The target was an Acb2/Tad1 hairpin domain-containing protein from Candidatus Saccharibacteria.

Target sequence: MKIKFQTGGTATTERNGVFIEDLLIVAYAKLAGYNRELPCRENSVALTKIEEAIMWLANRKAEREARGVYGTEKR

Starting nanobody, numbered sequentially rather than by an antibody scheme: QVQLQESGGGLVQPGGSLRLSCAASGDVSSILYMGWYRQSPGKQRELVATIFYTGNAHHVYSVKGRFTISRENAKNAWYLQMNSLKPEDTGVYYCHALSLSARQSWGQGTQVTVSS

The two are predicted to dock like this:
Amino acid sequence: MKIKFQTGGTATTERNGVFIEDLLIVAYAKLAGYNRELPCRENSVALTKIEEAIMWLANRKAEREARGVYGTEKR
Amino acid sequence: QVQLQESGGGLVQPGGSLRLSCAASGDVSSILYMGWYRQSPGKQRELVATIFYTGNAHHVYSVKGRFTISRENAKNAWYLQMNSLKPEDTGVYYCHALSLSARQSWGQGTQVTVSS
Repeated sequence: MKIKFQTGGTATTERNGVFIEDLLIVAYAKLAGYNRELPCRENSVALTKIEEAIMWLANRKAEREARGVYGTEKR
Repeated sequence: QVQLQESGGGLVQPGGSLRLSCAASGDVSSILYMGWYRQSPGKQRELVATIFYTGNAHHVYSVKGRFTISRENAKNAWYLQMNSLKPEDTGVYYCHALSLSARQSWGQGTQVTVSS
């Protein structure tokens, strides 16, 4: 399996790959499906941590957009 | 297999409030989370808030304290209560769902305009 990640900022280059949050979303959906079939504490905690990771990346994106740097390579 | 329809958009003055609704139909039991996104002219679509099937809700910093995402399971409906609206909140608001097997669904959008 090959995964191509986005290279270049989306403000300066066209979409050419996936972001880390895309992979987190897929992993979340798969693990949630497993936990629905066979609930366990470890999977439930892992789901919560993935939720938090998704939201931290979303907050970082929103903060960078508020500063006018989203989609660039500036910090 | 999941269909989403937004409603509740409109024109409002700065400082005002709106409540957006998202009605879901189809395979609604497969929904793992619902989110609200917005898109201003010339900008990319951005996340506003998400509520997961666990009940955990998250809001991006720019709207925290002003917007509240919620869920009404009996109606298969999700809401975004928007208070203290500012001109920068202007945009098209989209309801988004992530379902089992990582399927994503989007509504057609509802316009929110904050202007004096």

All structures and all shifts in binding described here were computed, and none was checked by experiment.

## Round 1: Y53E

The CDR2 mutation Y53E was predicted to strengthen binding. The binder's Tyr53 had rested against target Tyr28, whereas Glu53 formed a salt bridge with target Arg36. The backbone of binder Ile31 also gained a hydrogen bond to that arginine. Pairing with the positive charge was probably worth more than the lost aromatic contact, and the variant became the current lead.

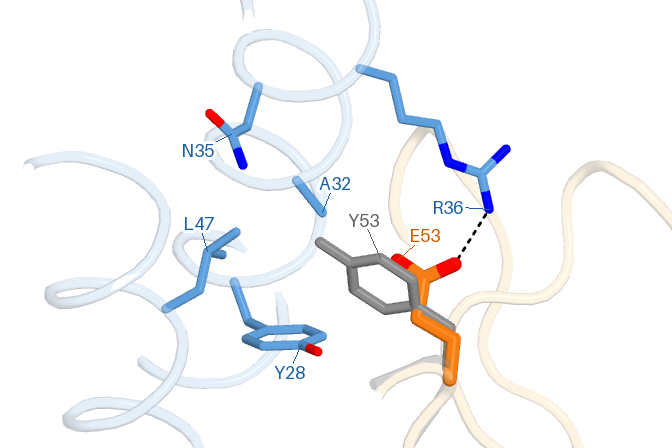
Y53E, with the old side chain in gray, the new one in orange and target Tyr28, Ala32, Asn35, Arg36 and Leu47 in blue. Dashes in these pictures mark polar contacts in a single prediction; some don't hold up in repeat predictions, and the text doesn't count them.

## Round 2: F52N

F52N, also in CDR2, ranked better than the current lead and was carried forward. Phe52 had lain against target Tyr28, Glu51 and Met55; the smaller Asn52 kept only Glu51, but hydrogen-bonded to it. Binder His58 gained a hydrogen bond to the same glutamate, while Leu32 picked up a contact with target Arg36 and Leu100 lost one. An amide plausibly suited the carboxylate better than a nonpolar ring had.

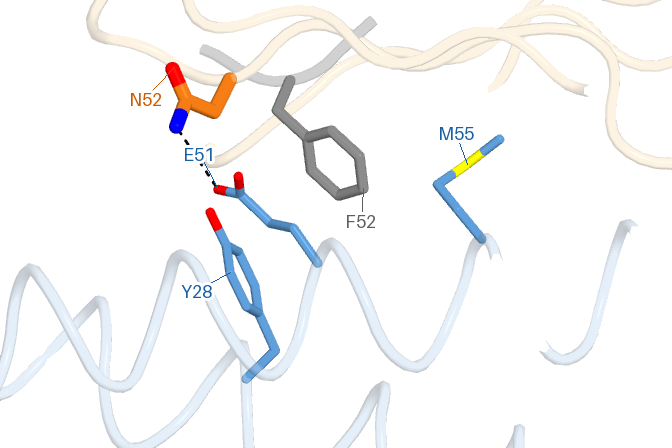
F52N beside target Tyr28, Glu51 and Met55.

## Round 3: H59M

H59M in CDR2 was predicted to be tolerated, without a gain, and was not kept. Histidine and methionine alike only grazed target Met55, which suggested that this side chain contributed little.

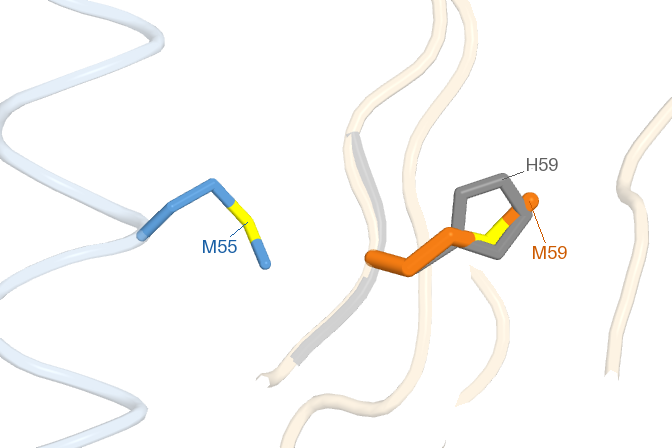
H59M near target Met55.

## Round 4: Y33D

The CDR1 mutation Y33D was predicted to be severely damaging and was discarded. The binder's Tyr33 had leaned on target Tyr28. With aspartate, the complex could not be modelled reliably, so no new contacts could be assigned. A short, charged side chain was probably a poor substitute beside an aromatic ring, where it would be costly to strip of water.

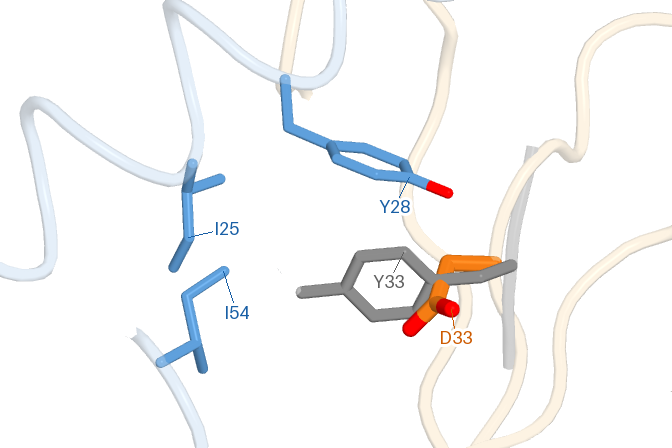
Y33D laid onto the earlier design's pose, with target Ile25, Tyr28 and Ile54.

## Round 5: N56S

N56S in CDR2 ranked level with the current lead, which stayed in place. Asn56 had hydrogen-bonded to target Glu51, but the shorter serine made no persistent contact, and the bond from binder His58 to Glu51 disappeared too. These losses evidently cost little, perhaps because Asn52 still partnered the glutamate.

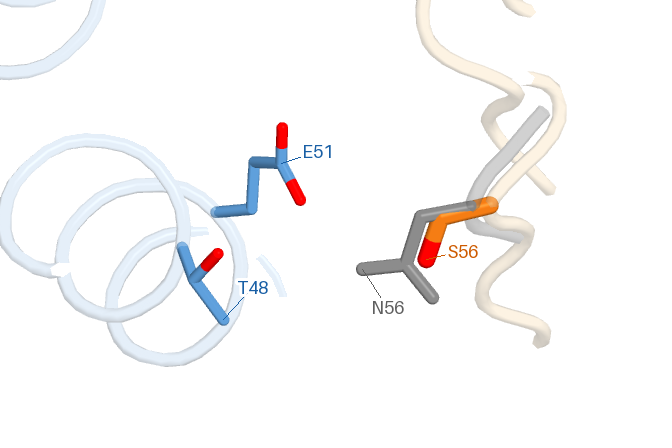
N56S near target Thr48 and Glu51.

## Round 6: S30R

S30R in CDR1 left predicted binding essentially unchanged and was set aside. Like the serine, the new arginine merely brushed target Arg36, apparently too loosely for the two positive charges to matter.

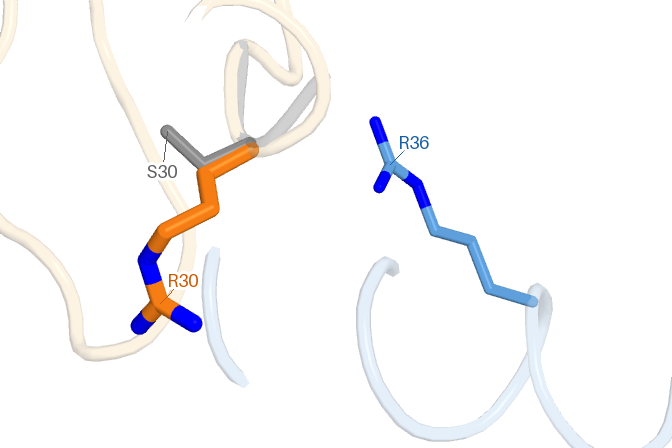
S30R near target Arg36.

## Round 7: Y33E

With Y33E, the design ranked far worse than the current lead. The binder lost the tyrosine that had met target Tyr28, and again no dependable arrangement of the complex emerged. Glutamate's extra reach over aspartate brought no rescue, which pointed to the negative charge as the likely problem. Tyr33 was retained.

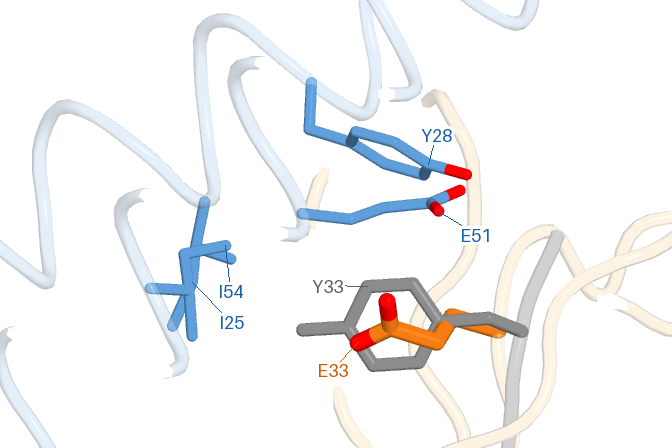
Y33E laid onto the earlier design's pose, with target Ile25, Tyr28, Glu51 and Ile54.

## Round 8: S29A

The CDR1 mutation S29A was predicted to be neutral and was not adopted. Binder residue 29 hydrogen-bonded to target Arg36 through its backbone, so the bond survived removal of the serine hydroxyl.

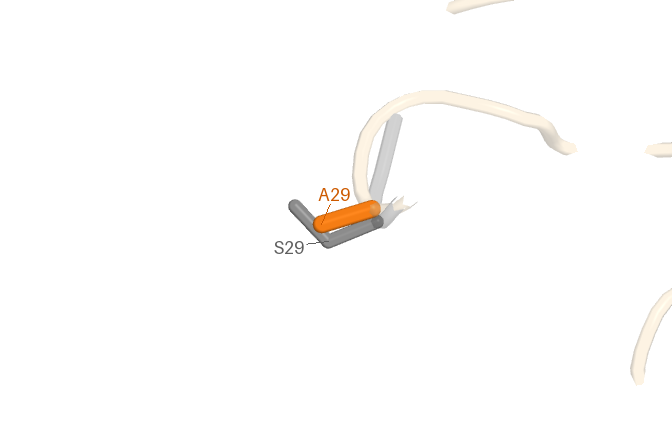
S29A, with no target residue close enough to be drawn.

## Round 9: S30D

S30D ranked about the same as the current lead and did not replace it. An acid might have paired with target Arg36, but Asp30 made only the same glancing contact as serine. Unlike Glu53, it formed no salt bridge.

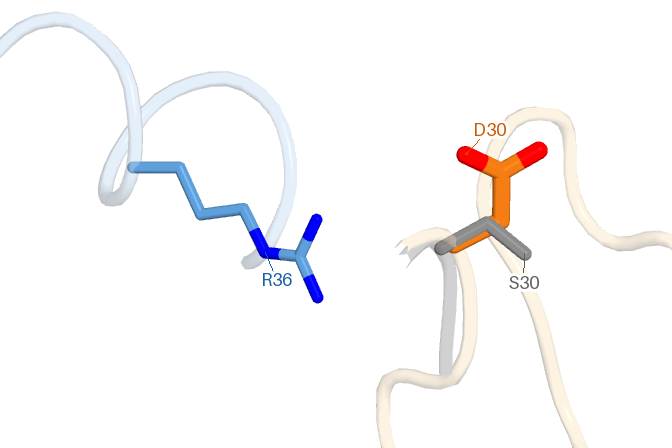
S30D near target Arg36.

## Round 10: H58M

H58M in CDR2 was predicted to be tolerated, though no better, and His58 stayed. The histidine had hydrogen-bonded to target Glu51 and pressed against both that residue and Met55. Methionine gave up the bond, preserved the packing and also reached target Glu52, so broader contact may have offset the polar loss.

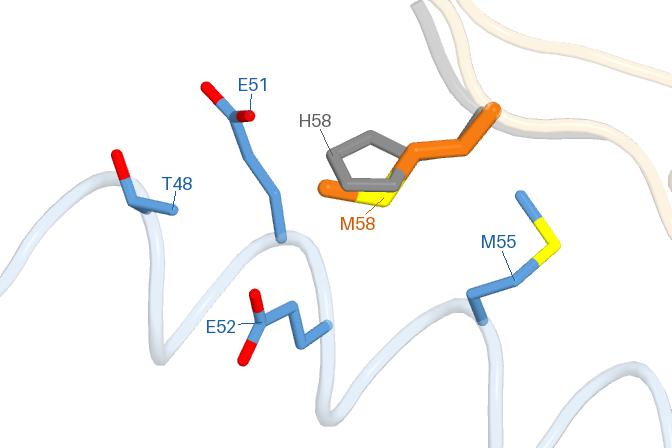
H58M among target Thr48, Glu51, Glu52 and Met55.

## Round 11: Y33M

Y33M was predicted to be advantageous, and the variant became the current lead. Met33 nestled against target Tyr28 just as the tyrosine had, so the contacts alone did not explain the gain. Together with the two acidic variants, the result suggested a site that preferred an uncharged, hydrophobic side chain, with flexible methionine perhaps fitting more easily than a rigid ring.

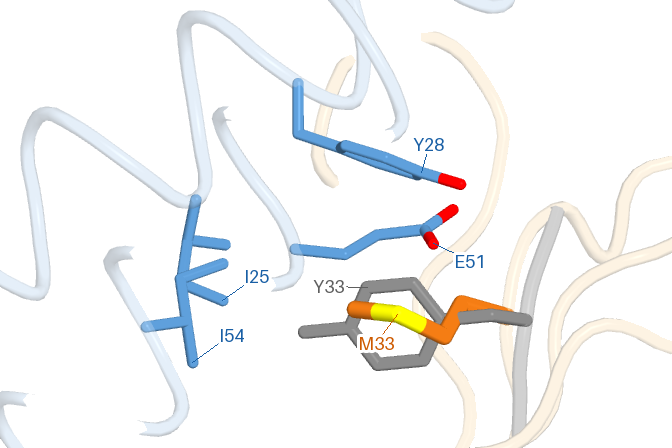
Y33M beside target Ile25, Tyr28, Glu51 and Ile54.

## Round 12: L32E

The CDR1 mutation L32E was predicted to weaken binding and was dropped. Leu32 had sat against target Ala29, Ala32 and Arg36. Glutamate kept Ala32 and formed a salt bridge with Arg36, which binder Leu100 now touched as well, but it lost Ala29. The new ion pair apparently could not repay the loss of nonpolar cover over the two alanines.

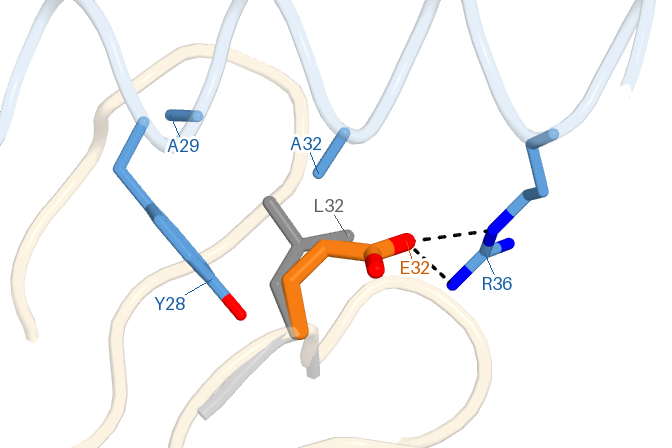
L32E beside target Tyr28, Ala29, Ala32 and Arg36.

## Round 13: S30D

S30D, now made in the lead carrying Met33, again had no appreciable predicted effect and was left out. Aspartate, like serine, stayed at the fringe of target Arg36. Neither charge had made a difference at this binder position.

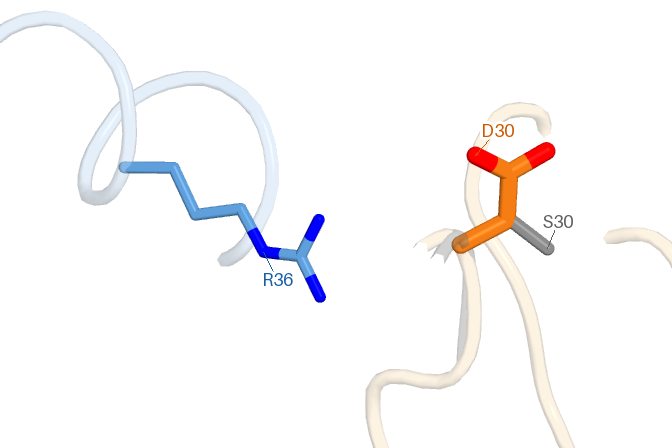
S30D near target Arg36.

## Round 14: L32F

L32F ranked far worse than the current lead, so Leu32 remained. Phenylalanine still met target Ala32 and Arg36, but it traded Ala29 for Gly33. Both replacements for leucine had thus lost Ala29. Hydrophobicity alone was evidently insufficient, and the larger, flat ring probably fitted this stretch of helix less well than a branched aliphatic chain.

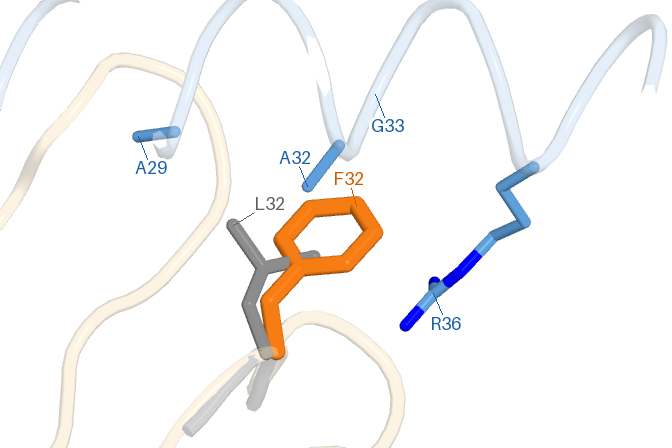
L32F beside target Ala29, Ala32, Gly33 and Arg36.

## Round 15: H58R

H58R ranked on a par with the current lead and was not carried forward. Arginine maintained the histidine's packing with target Glu51 and Met55 and exchanged the hydrogen bond for a salt bridge to Glu51. Binder Asn56 meanwhile lost its own bond to that glutamate, so one interaction may simply have displaced another.

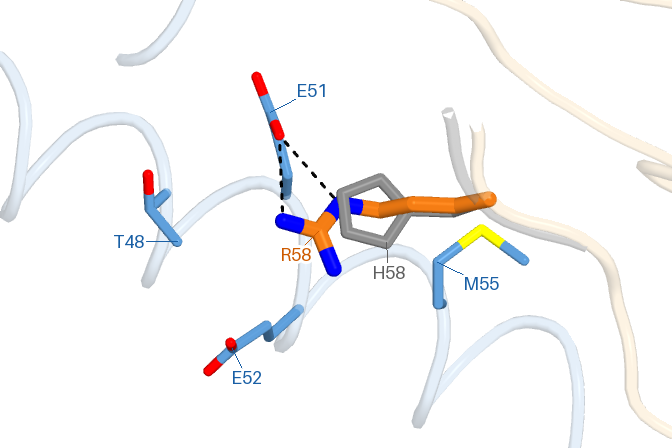
H58R among target Thr48, Glu51, Glu52 and Met55.

## Round 16: S99D

The CDR3 mutation S99D was predicted to be tolerated without benefit, and the current lead stood. Both serine and aspartate only skimmed target Ala29. Contact with target Arg36 passed from binder Leu32 to Leu100, with no evident net effect.

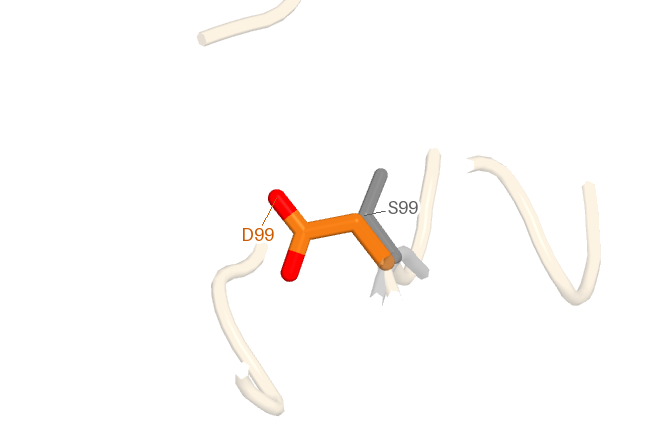
S99D, with no target residue close enough to be drawn.

## The final design and what the target favored

The best design overall combined Y53E, F52N and Y33M. It ranked far better than the starting nanobody, and its interface was predicted with confidence.

Final sequence: QVQLQESGGGLVQPGGSLRLSCAASGDVSSILMMGWYRQSPGKQRELVATINETGNAHHVYSVKGRFTISRENAKNAWYLQMNSLKPEDTGVYYCHALSLSARQSWGQGTQVTVSS

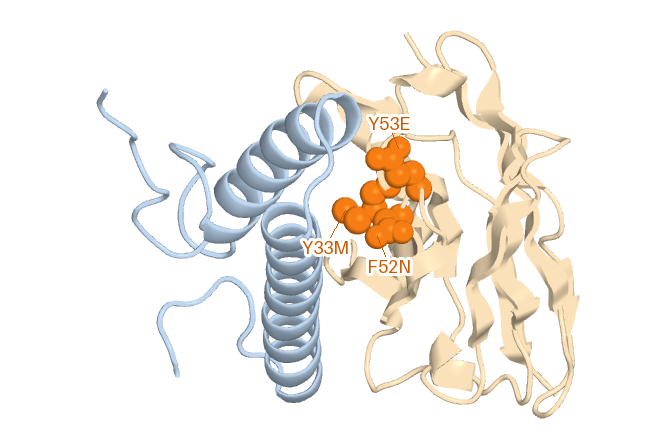
The whole final complex, with the target in pale blue, the binder in pale orange and the side chains that differ from the start as orange spheres.

The predictions favored matched polar partners for two charged residues on the target's helices. Target Arg36 was served by an acid at binder position 53 and by backbone hydrogen bonds from positions 29 and 31. Target Glu51 was served by a small amide at position 52, supported by the more replaceable Asn56 and His58. Position 58 accepted histidine, methionine or arginine, all of which maintained contact with target Glu51 and Met55.

The nonpolar surface called for well-fitted hydrophobic side chains: leucine at binder position 32 over target Ala29 and Ala32, and methionine at position 33 against target Tyr28. The modelled interface extended further, though these contacts were never tested by mutation. In CDR3, Leu98 and Ala102 covered target Ile25, Val26 and Ala29, while framework Leu47, Val60 and Tyr61 lay along target Met55, Trp56, Ala58 and Asn59. Framework residues 43 to 45 reached target Lys61, Glu65 and Tyr70, with binder Glu46 left near the like charge of Glu65.

The predictions argued against acids at binder position 33 and against glutamate or a bulky ring at position 32, and the substitutions tried at positions 29, 30, 59 and 99 offered nothing. A new salt bridge was no guarantee of improvement: it accompanied a predicted gain at position 53, no change at position 58 and a loss at position 32.